# Designing a minibinder for a DUF6876 domain-containing protein from Acetobacter orientalis

Target sequence: MIKLNELAQYTGSEHFYLYNGNLVLTDGIRYLMDNGCAWLIDIIVSVRGLPAIQAEDFEAWTLTVDLETHTAKVIATDGDKGDGAVTLYRQNIEYTDCPVKELKLYVSREGHRKTIMLNSEY

Starting binder, 63 residues: MKEIIEAFKRLREKHPDKKYQKILSIYIEVAENLAKYAKDEDQIQVLENNMKRKLKKIEKLIQ

Folding the sequences together gives this model.
């Protein structure tokens, strides 16, 4: 399970992991996958082919968790470009045991690949 | 993507634990969104293959 004190240690990444020819993962993302949040990365990976996602060089992903009901919401936006963020993808999560109220991830284009990272690793 | 959606739904119906049924609903909604908005047949085939691999892994984890 995710622990806040361990998560806080990911402030940059020493290693980068090629997930496929187009996606790279950071150390922090590997930590999420190993600690009960692989399903969140699976969502991010699975939607790469959507036109709204393919059009973007930068995505801001937020998981918001209600710790009392164990429900959550996943939202991806294009970030704040001055006029408000455009929603690229959203999904309600009927159940998660994720123990933190919020996870913020970025997906950023770096050449011909995109890197998924924690906001703290940006 | 229709066959993968049905495979996930069959696994959800068969699994006795409601916690895992709700986890499977996450993947069903992803697959439904892909079927709705993806437009490139080659891209769709790659996404289907990835989802098939996920189905196999989930089947092992919830056994």
């Amino acid at each position: 399970m995710i622990k806040l004190n361990e998560l806080a240690q990911y402030t940059g990444s020493e290693h980068f992991y090629l997930y496929n020819g187009n996606l790279v993962l950071t150390d922090g993302i590997r930590y999420l996958m190993d600690n009960g949040c692989a399903w969140l990365i699976d969502i991010i990976v699975s939607v790469r082919g959507l036109p709204a996602i393919q059009a973007e060089d930068f995505e801001a992903w937020t998981l918001t968790v209600d710790l009392e009901t164990h429900t959550a919401k996943v939202i991806a936006t294009d970030g704040d470009k001055g006029d408000g963020a455009v929603t690229l993808y959203r999904q309600n999560i009927e159940y998660t045991d994720c123990p933190v109220k919020e996870l913020k991830l970025y997906v950023s284009r770096e050449g011909h690949r995109k890197t998924i990272m924690l906001n703290s690793e940006y | 993507m229709k066959e993968i959606i049905e495979a996930f739904k069959r696994l959800r119906e068969k699994h006795p634990d409601k916690k895992y049924q709700k986890i499977l609903s996450i993947y069903i909604e992803v697959a439904e969104n892909l079927a709705k908005y993806a437009k490139d047949e080659d891209q769709i085939q790659v996404l289907e293959n990835n989802m098939k691999r996920k189905l196999k892994k989930i089947e092992k984890l919830i056994q």

The site centers on a helical stretch of the target carrying W39, D42, I43, S46 and V47, with strand residues Y89, Q91 and I93 and loop residues L50 and Y95 nearby. The starting binder lays its second helix across this surface, while its third helix reaches the target's D42 and G49. All structures and binding outcomes here are computed predictions, with none measured experimentally.

## 1. L to F at position 34

Swapping L to F at position 34 suggests much better binding in the prediction, and this design becomes the current lead. On the binder's second helix, L34 rests against the target's S46, V47 and L50, whereas F34 lies over V45 and S46. The binder shifts, adding a hydrogen bond from its E29 to target Q91 and giving up the salt bridge from its K19 to target D97. A broad, flat ring may cover this part of the target helix better than a branched chain.

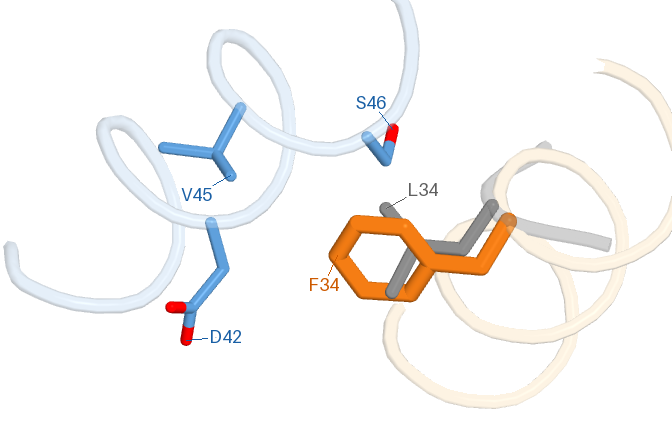
L to F at position 34 near target D42, V45 and S46, with the old binder overlaid on the new pose (old side chain gray, new orange, target residues blue). Dashes in these pictures mark polar contacts in a single prediction; the text goes by what most predictions agree on, which may be fewer bonds.

## 2. Y to F at position 27, N to F at position 33

Swapping Y to F at position 27 and N to F at position 33 is predicted to destabilize the complex severely, so the current lead stays. Binder Y27 only grazes the target's W39 and D42, but N33 hydrogen-bonds to target S46 and Y89. Phenylalanine cannot make those bonds, which may matter. The variant has no reliable pose, however, and either swap could be responsible.

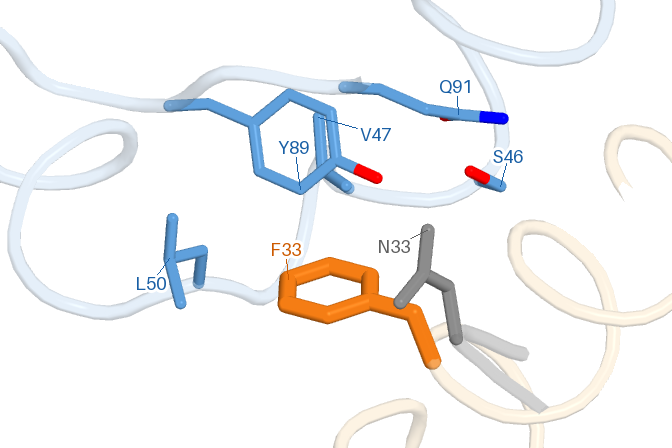
N to F at position 33, overlaid on the earlier pose near target S46, V47 and Y89.

## 3. N to H at position 33, F to L at position 34

Against the current lead, the design with N to H at position 33 and F to L at position 34 ranks far lower for predicted binding and is dropped. Binder H33 touches the target's Y89 but makes neither of asparagine's hydrogen bonds. L34 keeps target S46 and loses V45. Undoing the first swap plausibly contributes, though the histidine may too.

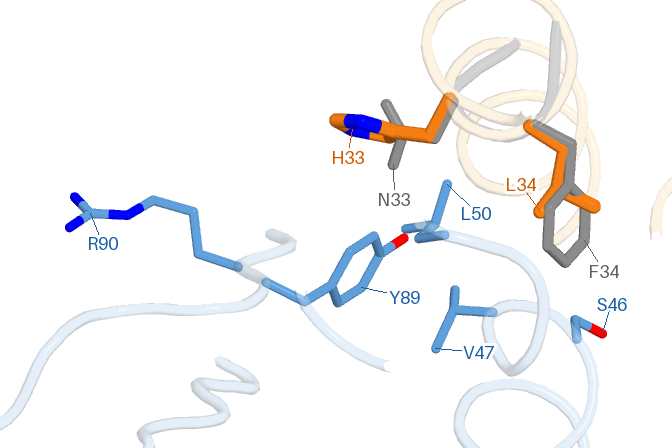
N to H at position 33 and F to L at position 34 near target S46 and Y89, with the old binder overlaid on the new pose.

## 4. Q to W at position 43

With Q to W at position 43, predicted binding probably stays about the same, and the swap is not kept. On the binder's third helix, Q43 just brushes the target's N20, while W43 spreads over Y19, N20 and V45. The extra contact brings no clear benefit, for reasons the model leaves unexplained.

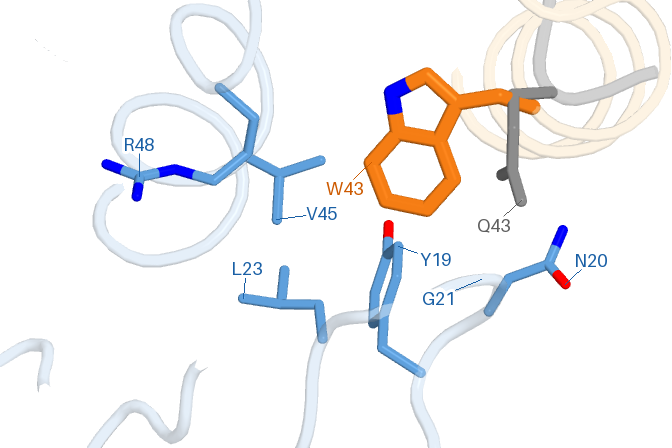
Q to W at position 43 beside target Y19, N20 and V45.

## 5. V to T at position 30, L to F at position 47

Relative to the current lead, V to T at position 30 with L to F at position 47 seems to favor the modelled complex strongly, and both swaps carry forward. Binder V30 sits against the target's D42, I43 and S46. T30, similar in size but bearing a hydroxyl, hydrogen-bonds to target Q91 instead. On the third helix, L47 hardly reaches target V45, while F47 rests on S46. The pose shifts, restoring hydrogen bonds from the binder's I26 backbone to target Q91 and from its Y27 to target D42. This design alone cannot divide the credit.

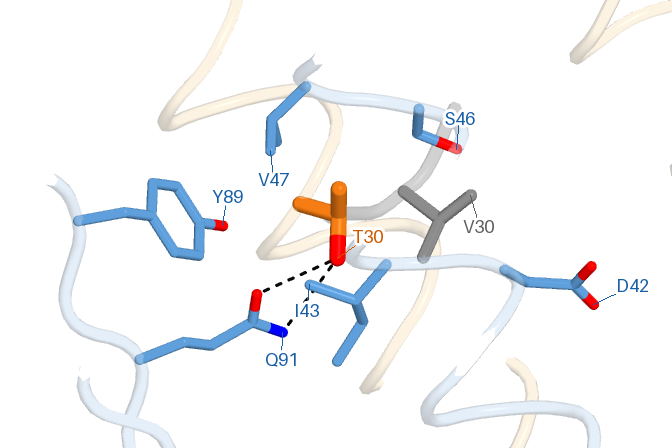
V to T at position 30 among target D42, I43, S46 and Q91.

## 6. A to L at position 38, K to N at position 54

The prediction for A to L at position 38 with K to N at position 54 suggests poorer binding, and neither is kept. Binder position 38 lies in a loop and only skims the target with either side chain. On the third helix, K54 forms a salt bridge with target D42, which neutral N54 reduces to a hydrogen bond. The binder also moves, drawing its I26 off target W39 and I43. Lost charge pairing is a plausible cause, though it is not isolated here.

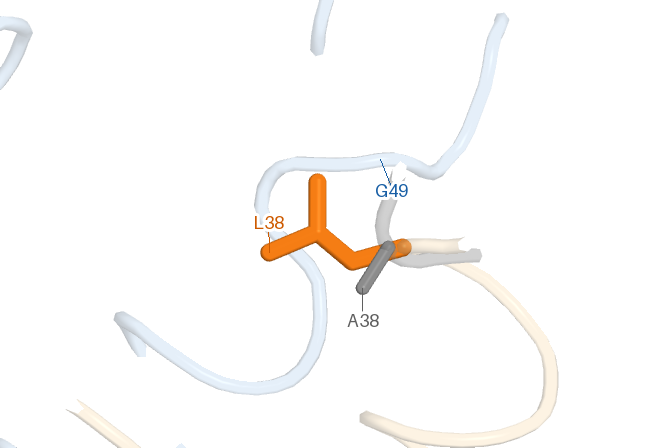
A to L at position 38 near target G49, with the old binder overlaid on the new pose.

## 7. Y to H at position 37

Swapping Y to H at position 37 leaves the computed stability of the complex essentially unchanged, so Y37 stays. Both rings, at the end of the binder's second helix, make only glancing contact with the target's L50 and P51. Little seems to depend on which one is there.

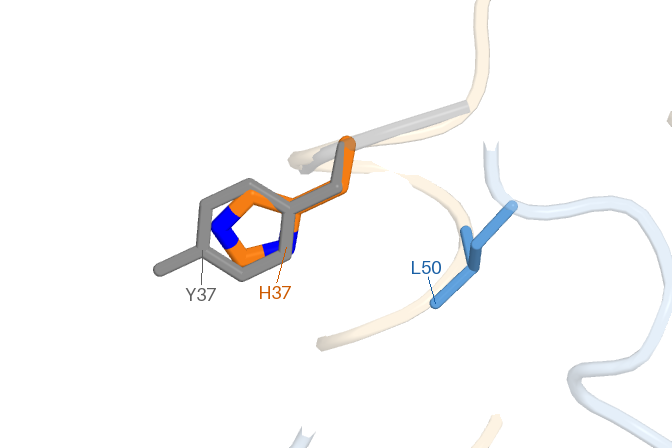
Y to H at position 37 next to target L50.

## 8. I to S at position 26

Compared with the current lead, I to S at position 26 ranks lower for predicted binding and is set aside. Binder I26 nestles against the target's W39, I43 and I93. S26 loses this packing, although it keeps the backbone hydrogen bond to target Q91 and adds a bond to the backbone of E94. A small polar side chain apparently cannot make up for leaving a hydrophobic patch uncovered.

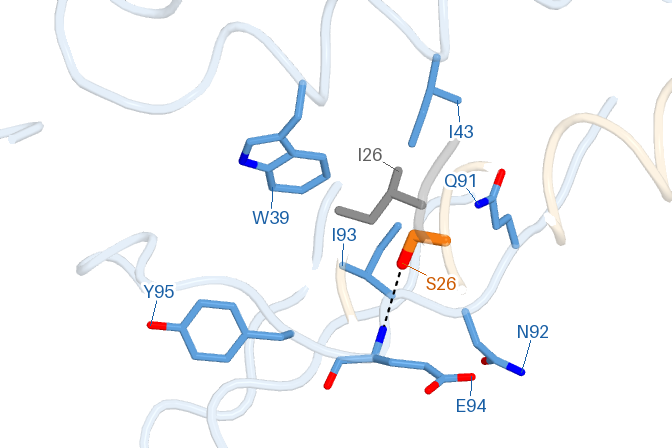
I to S at position 26 by target W39, I43, I93 and E94.

## 9. S to L at position 25, I to F at position 26

With S to L at position 25 and I to F at position 26, predicted binding probably deteriorates sharply, and the current lead stands. Binder S25 grazes target E94, and L25 finds no lasting partner. F26 still meets the target's W39 and I43 but loses I93 and the backbone bond to Q91. In the shifted pose, the binder's T30 also loses its bond to Q91. The ring may be too bulky here, although L25 could share the blame.

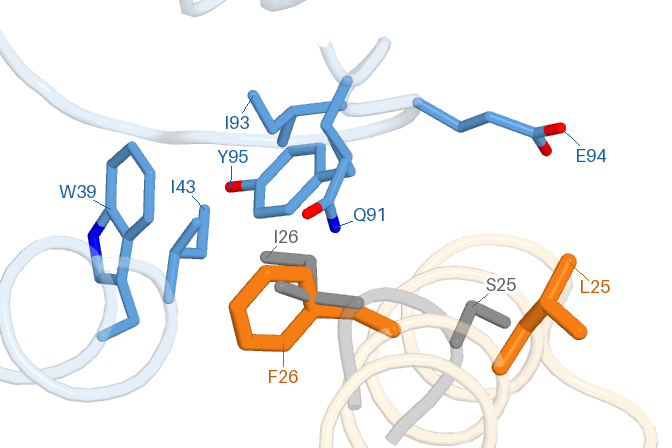
I to F at position 26 and S to L at position 25 near target W39, I43, I93 and E94.

## 10. K to P at position 18, K to R at position 54

Relative to the current lead, K to P at position 18 with K to R at position 54 appears to favor complex formation in the model, and this design takes over. Binder position 18, at the start of the second helix, has no steady contact with the target either way. R54 keeps lysine's salt bridge to target D42, lies against that residue, and hydrogen-bonds to its backbone and to S46. Arginine's several donors make it the likelier contributor, though proline could help by shaping the start of the helix.

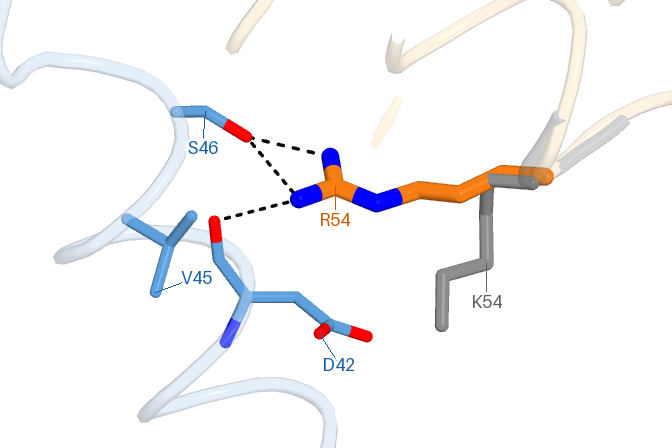
K to R at position 54 facing target D42, V45 and S46.

## 11. R to Q at position 54

Swapping R to Q at position 54 points to poorer predicted binding, so R54 stays. Binder Q54 still touches the target's D42 and hydrogen-bonds to S46, but the salt bridge and backbone bond to D42 are gone. Together with the earlier N54 design, this suggests that the aspartate is best met with a positive charge.

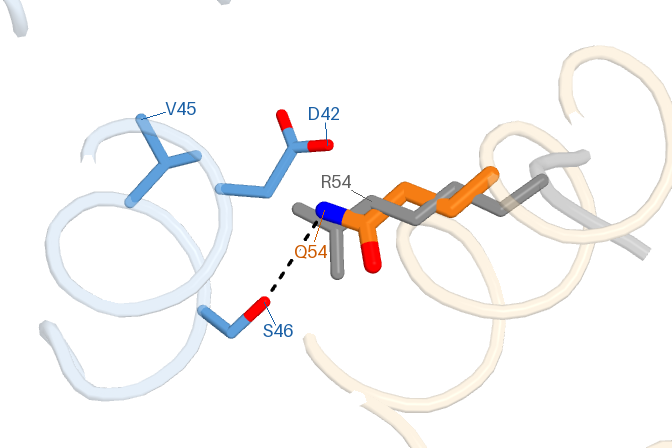
R to Q at position 54 near target D42 and S46.

## 12. I to T at position 26, T to F at position 30

Swapping I to T at position 26 and T to F at position 30 is predicted to destabilize the complex, and both are discarded. As the pose shifts, binder F30 trades threonine's hydrogen bond to target Q91 for contact with W39, D42 and I43. T26 makes only faint contact with the target's I43 and I93, which isoleucine covers. This echoes the serine result at position 26, but the effect of F30 cannot be separated out.

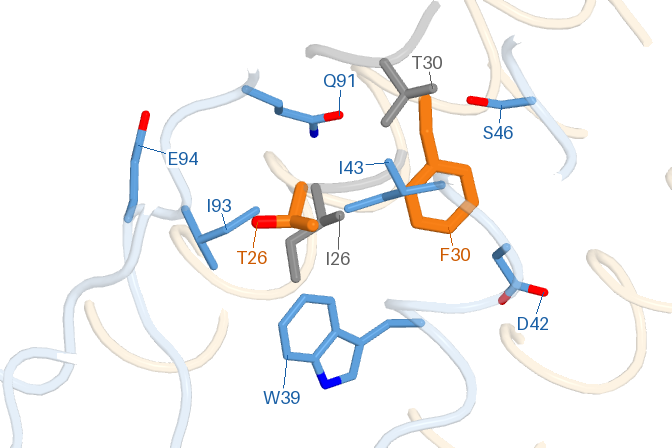
T to F at position 30 and I to T at position 26 near target W39, D42, I43 and I93.

## 13. F to S at position 47

Set against the current lead, F to S at position 47 ranks far lower for predicted binding and is not adopted. Binder F47 rests on the target's S46, while S47 has no stable contact. The binder's F34 also loses target V47, and its R54 loses the backbone bond to D42. The ring probably both covers the target and braces neighboring side chains.

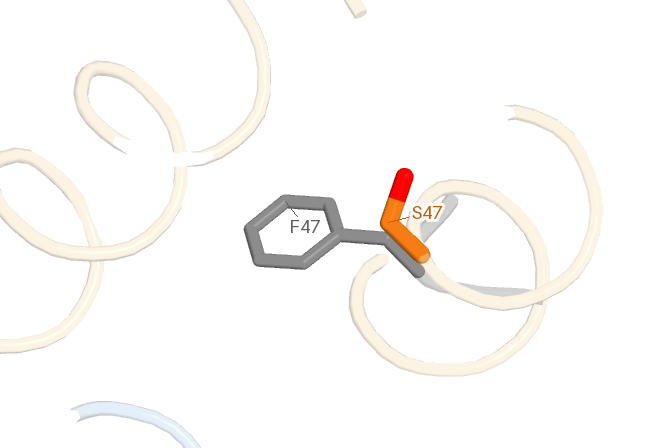
F to S at position 47, with the old binder overlaid on the new pose and no target residue near enough to draw.

## 14. I to L at position 26

With I to L at position 26, predicted binding probably improves, making this the current lead. Binder L26 covers the same target W39, I43 and I93 as isoleucine, without the backbone bond to Q91. The pose shifts, bringing the binder's K19 and I23 onto target Y95 and its K22 onto E94. Those contacts also appear in lower-ranked designs, so they cannot explain the gain alone. Leucine's shape may let them form while the hydrophobic patch stays covered.

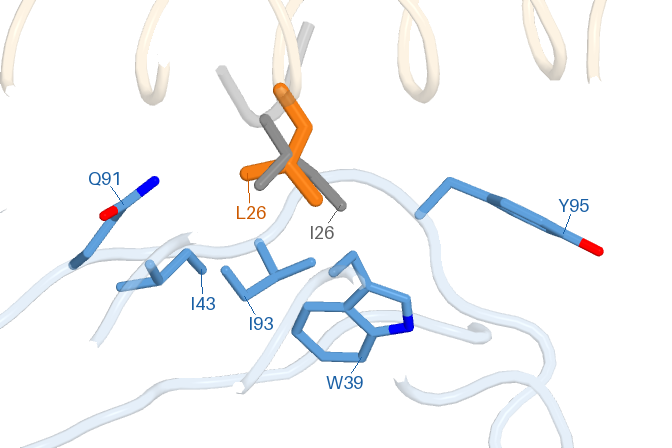
I to L at position 26 against target W39, I43 and I93.

## 15. F to I at position 34

Relative to the current lead, F to I at position 34 seems to disfavor the modelled complex strongly, so F34 stays. Both side chains touch the target's S46, so direct contacts explain little. Elsewhere, binder N33 gains a hydrogen bond to S46, while binder T30 slips off target I43 and R54 off target A38. With leucine also predicted to be much poorer here, the aromatic ring appears to matter beyond hydrophobicity alone.

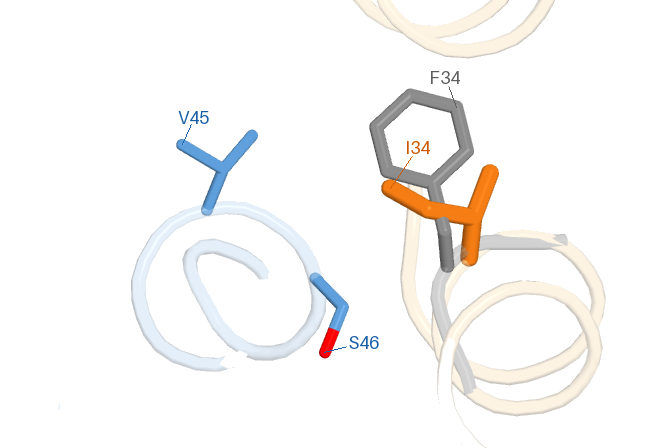
F to I at position 34 beside target V45 and S46.

## 16. Q to L at position 43, L to A at position 61

The prediction for Q to L at position 43 with L to A at position 61 suggests roughly unchanged binding, and the current lead remains. Binder Q43 touches the target's N20, and L43 extends this to Y19, V45 and R48. Binder position 61 makes no regular contact before or after. New hydrogen bonds to target N20 and N22 may be offset as binder L26 leaves target I43 and E29 loses its bond to target Q91.

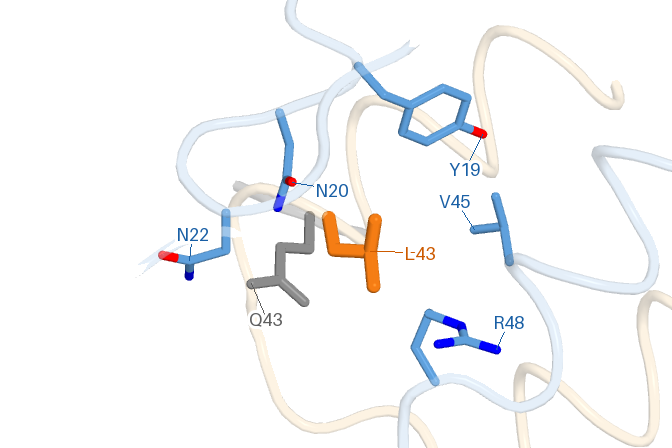
Q to L at position 43 near target Y19, N20, V45 and R48.

## What the predictions favor

The best design is number 14, predicted to bind far better than the start and with a confidently modelled interface. It carries P18, L26, T30, F34, F47 and R54.

Final binder: MKEIIEAFKRLREKHPDPKYQKILSLYIETAENFAKYAKDEDQIQVFENNMKRRLKKIEKLIQ

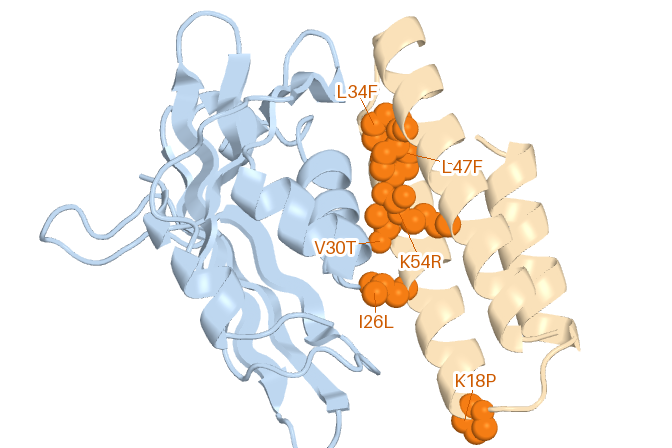
The final complex, with the target pale blue, the binder pale orange and side chains that differ from the start as orange spheres.

The predictions favor a medium-sized aliphatic side chain at binder position 26, with leucine the best of those tried against the target's W39, I43 and I93. They favor phenylalanine at binder positions 34 and 47, over target S46 and V45, and a positive charge at position 54 to pair with target D42.

Around this core, binder E29 and N33 hydrogen-bond to the target's Q91 and Y89, T30 rests on target D42 and I43, and K19, K22 and I23 gather at target Y95. The case for N33, T30 and P18 is less certain, because those positions change only alongside others.

The predictions argue against small polar residues at binder positions 26 and 47, aliphatic replacements for F34, and a neutral residue at position 54. A ring at position 26 or 33 is also suspect, though seen only in paired swaps. Histidine at position 37 and extra hydrophobic contact at position 43 bring no clear predicted gain.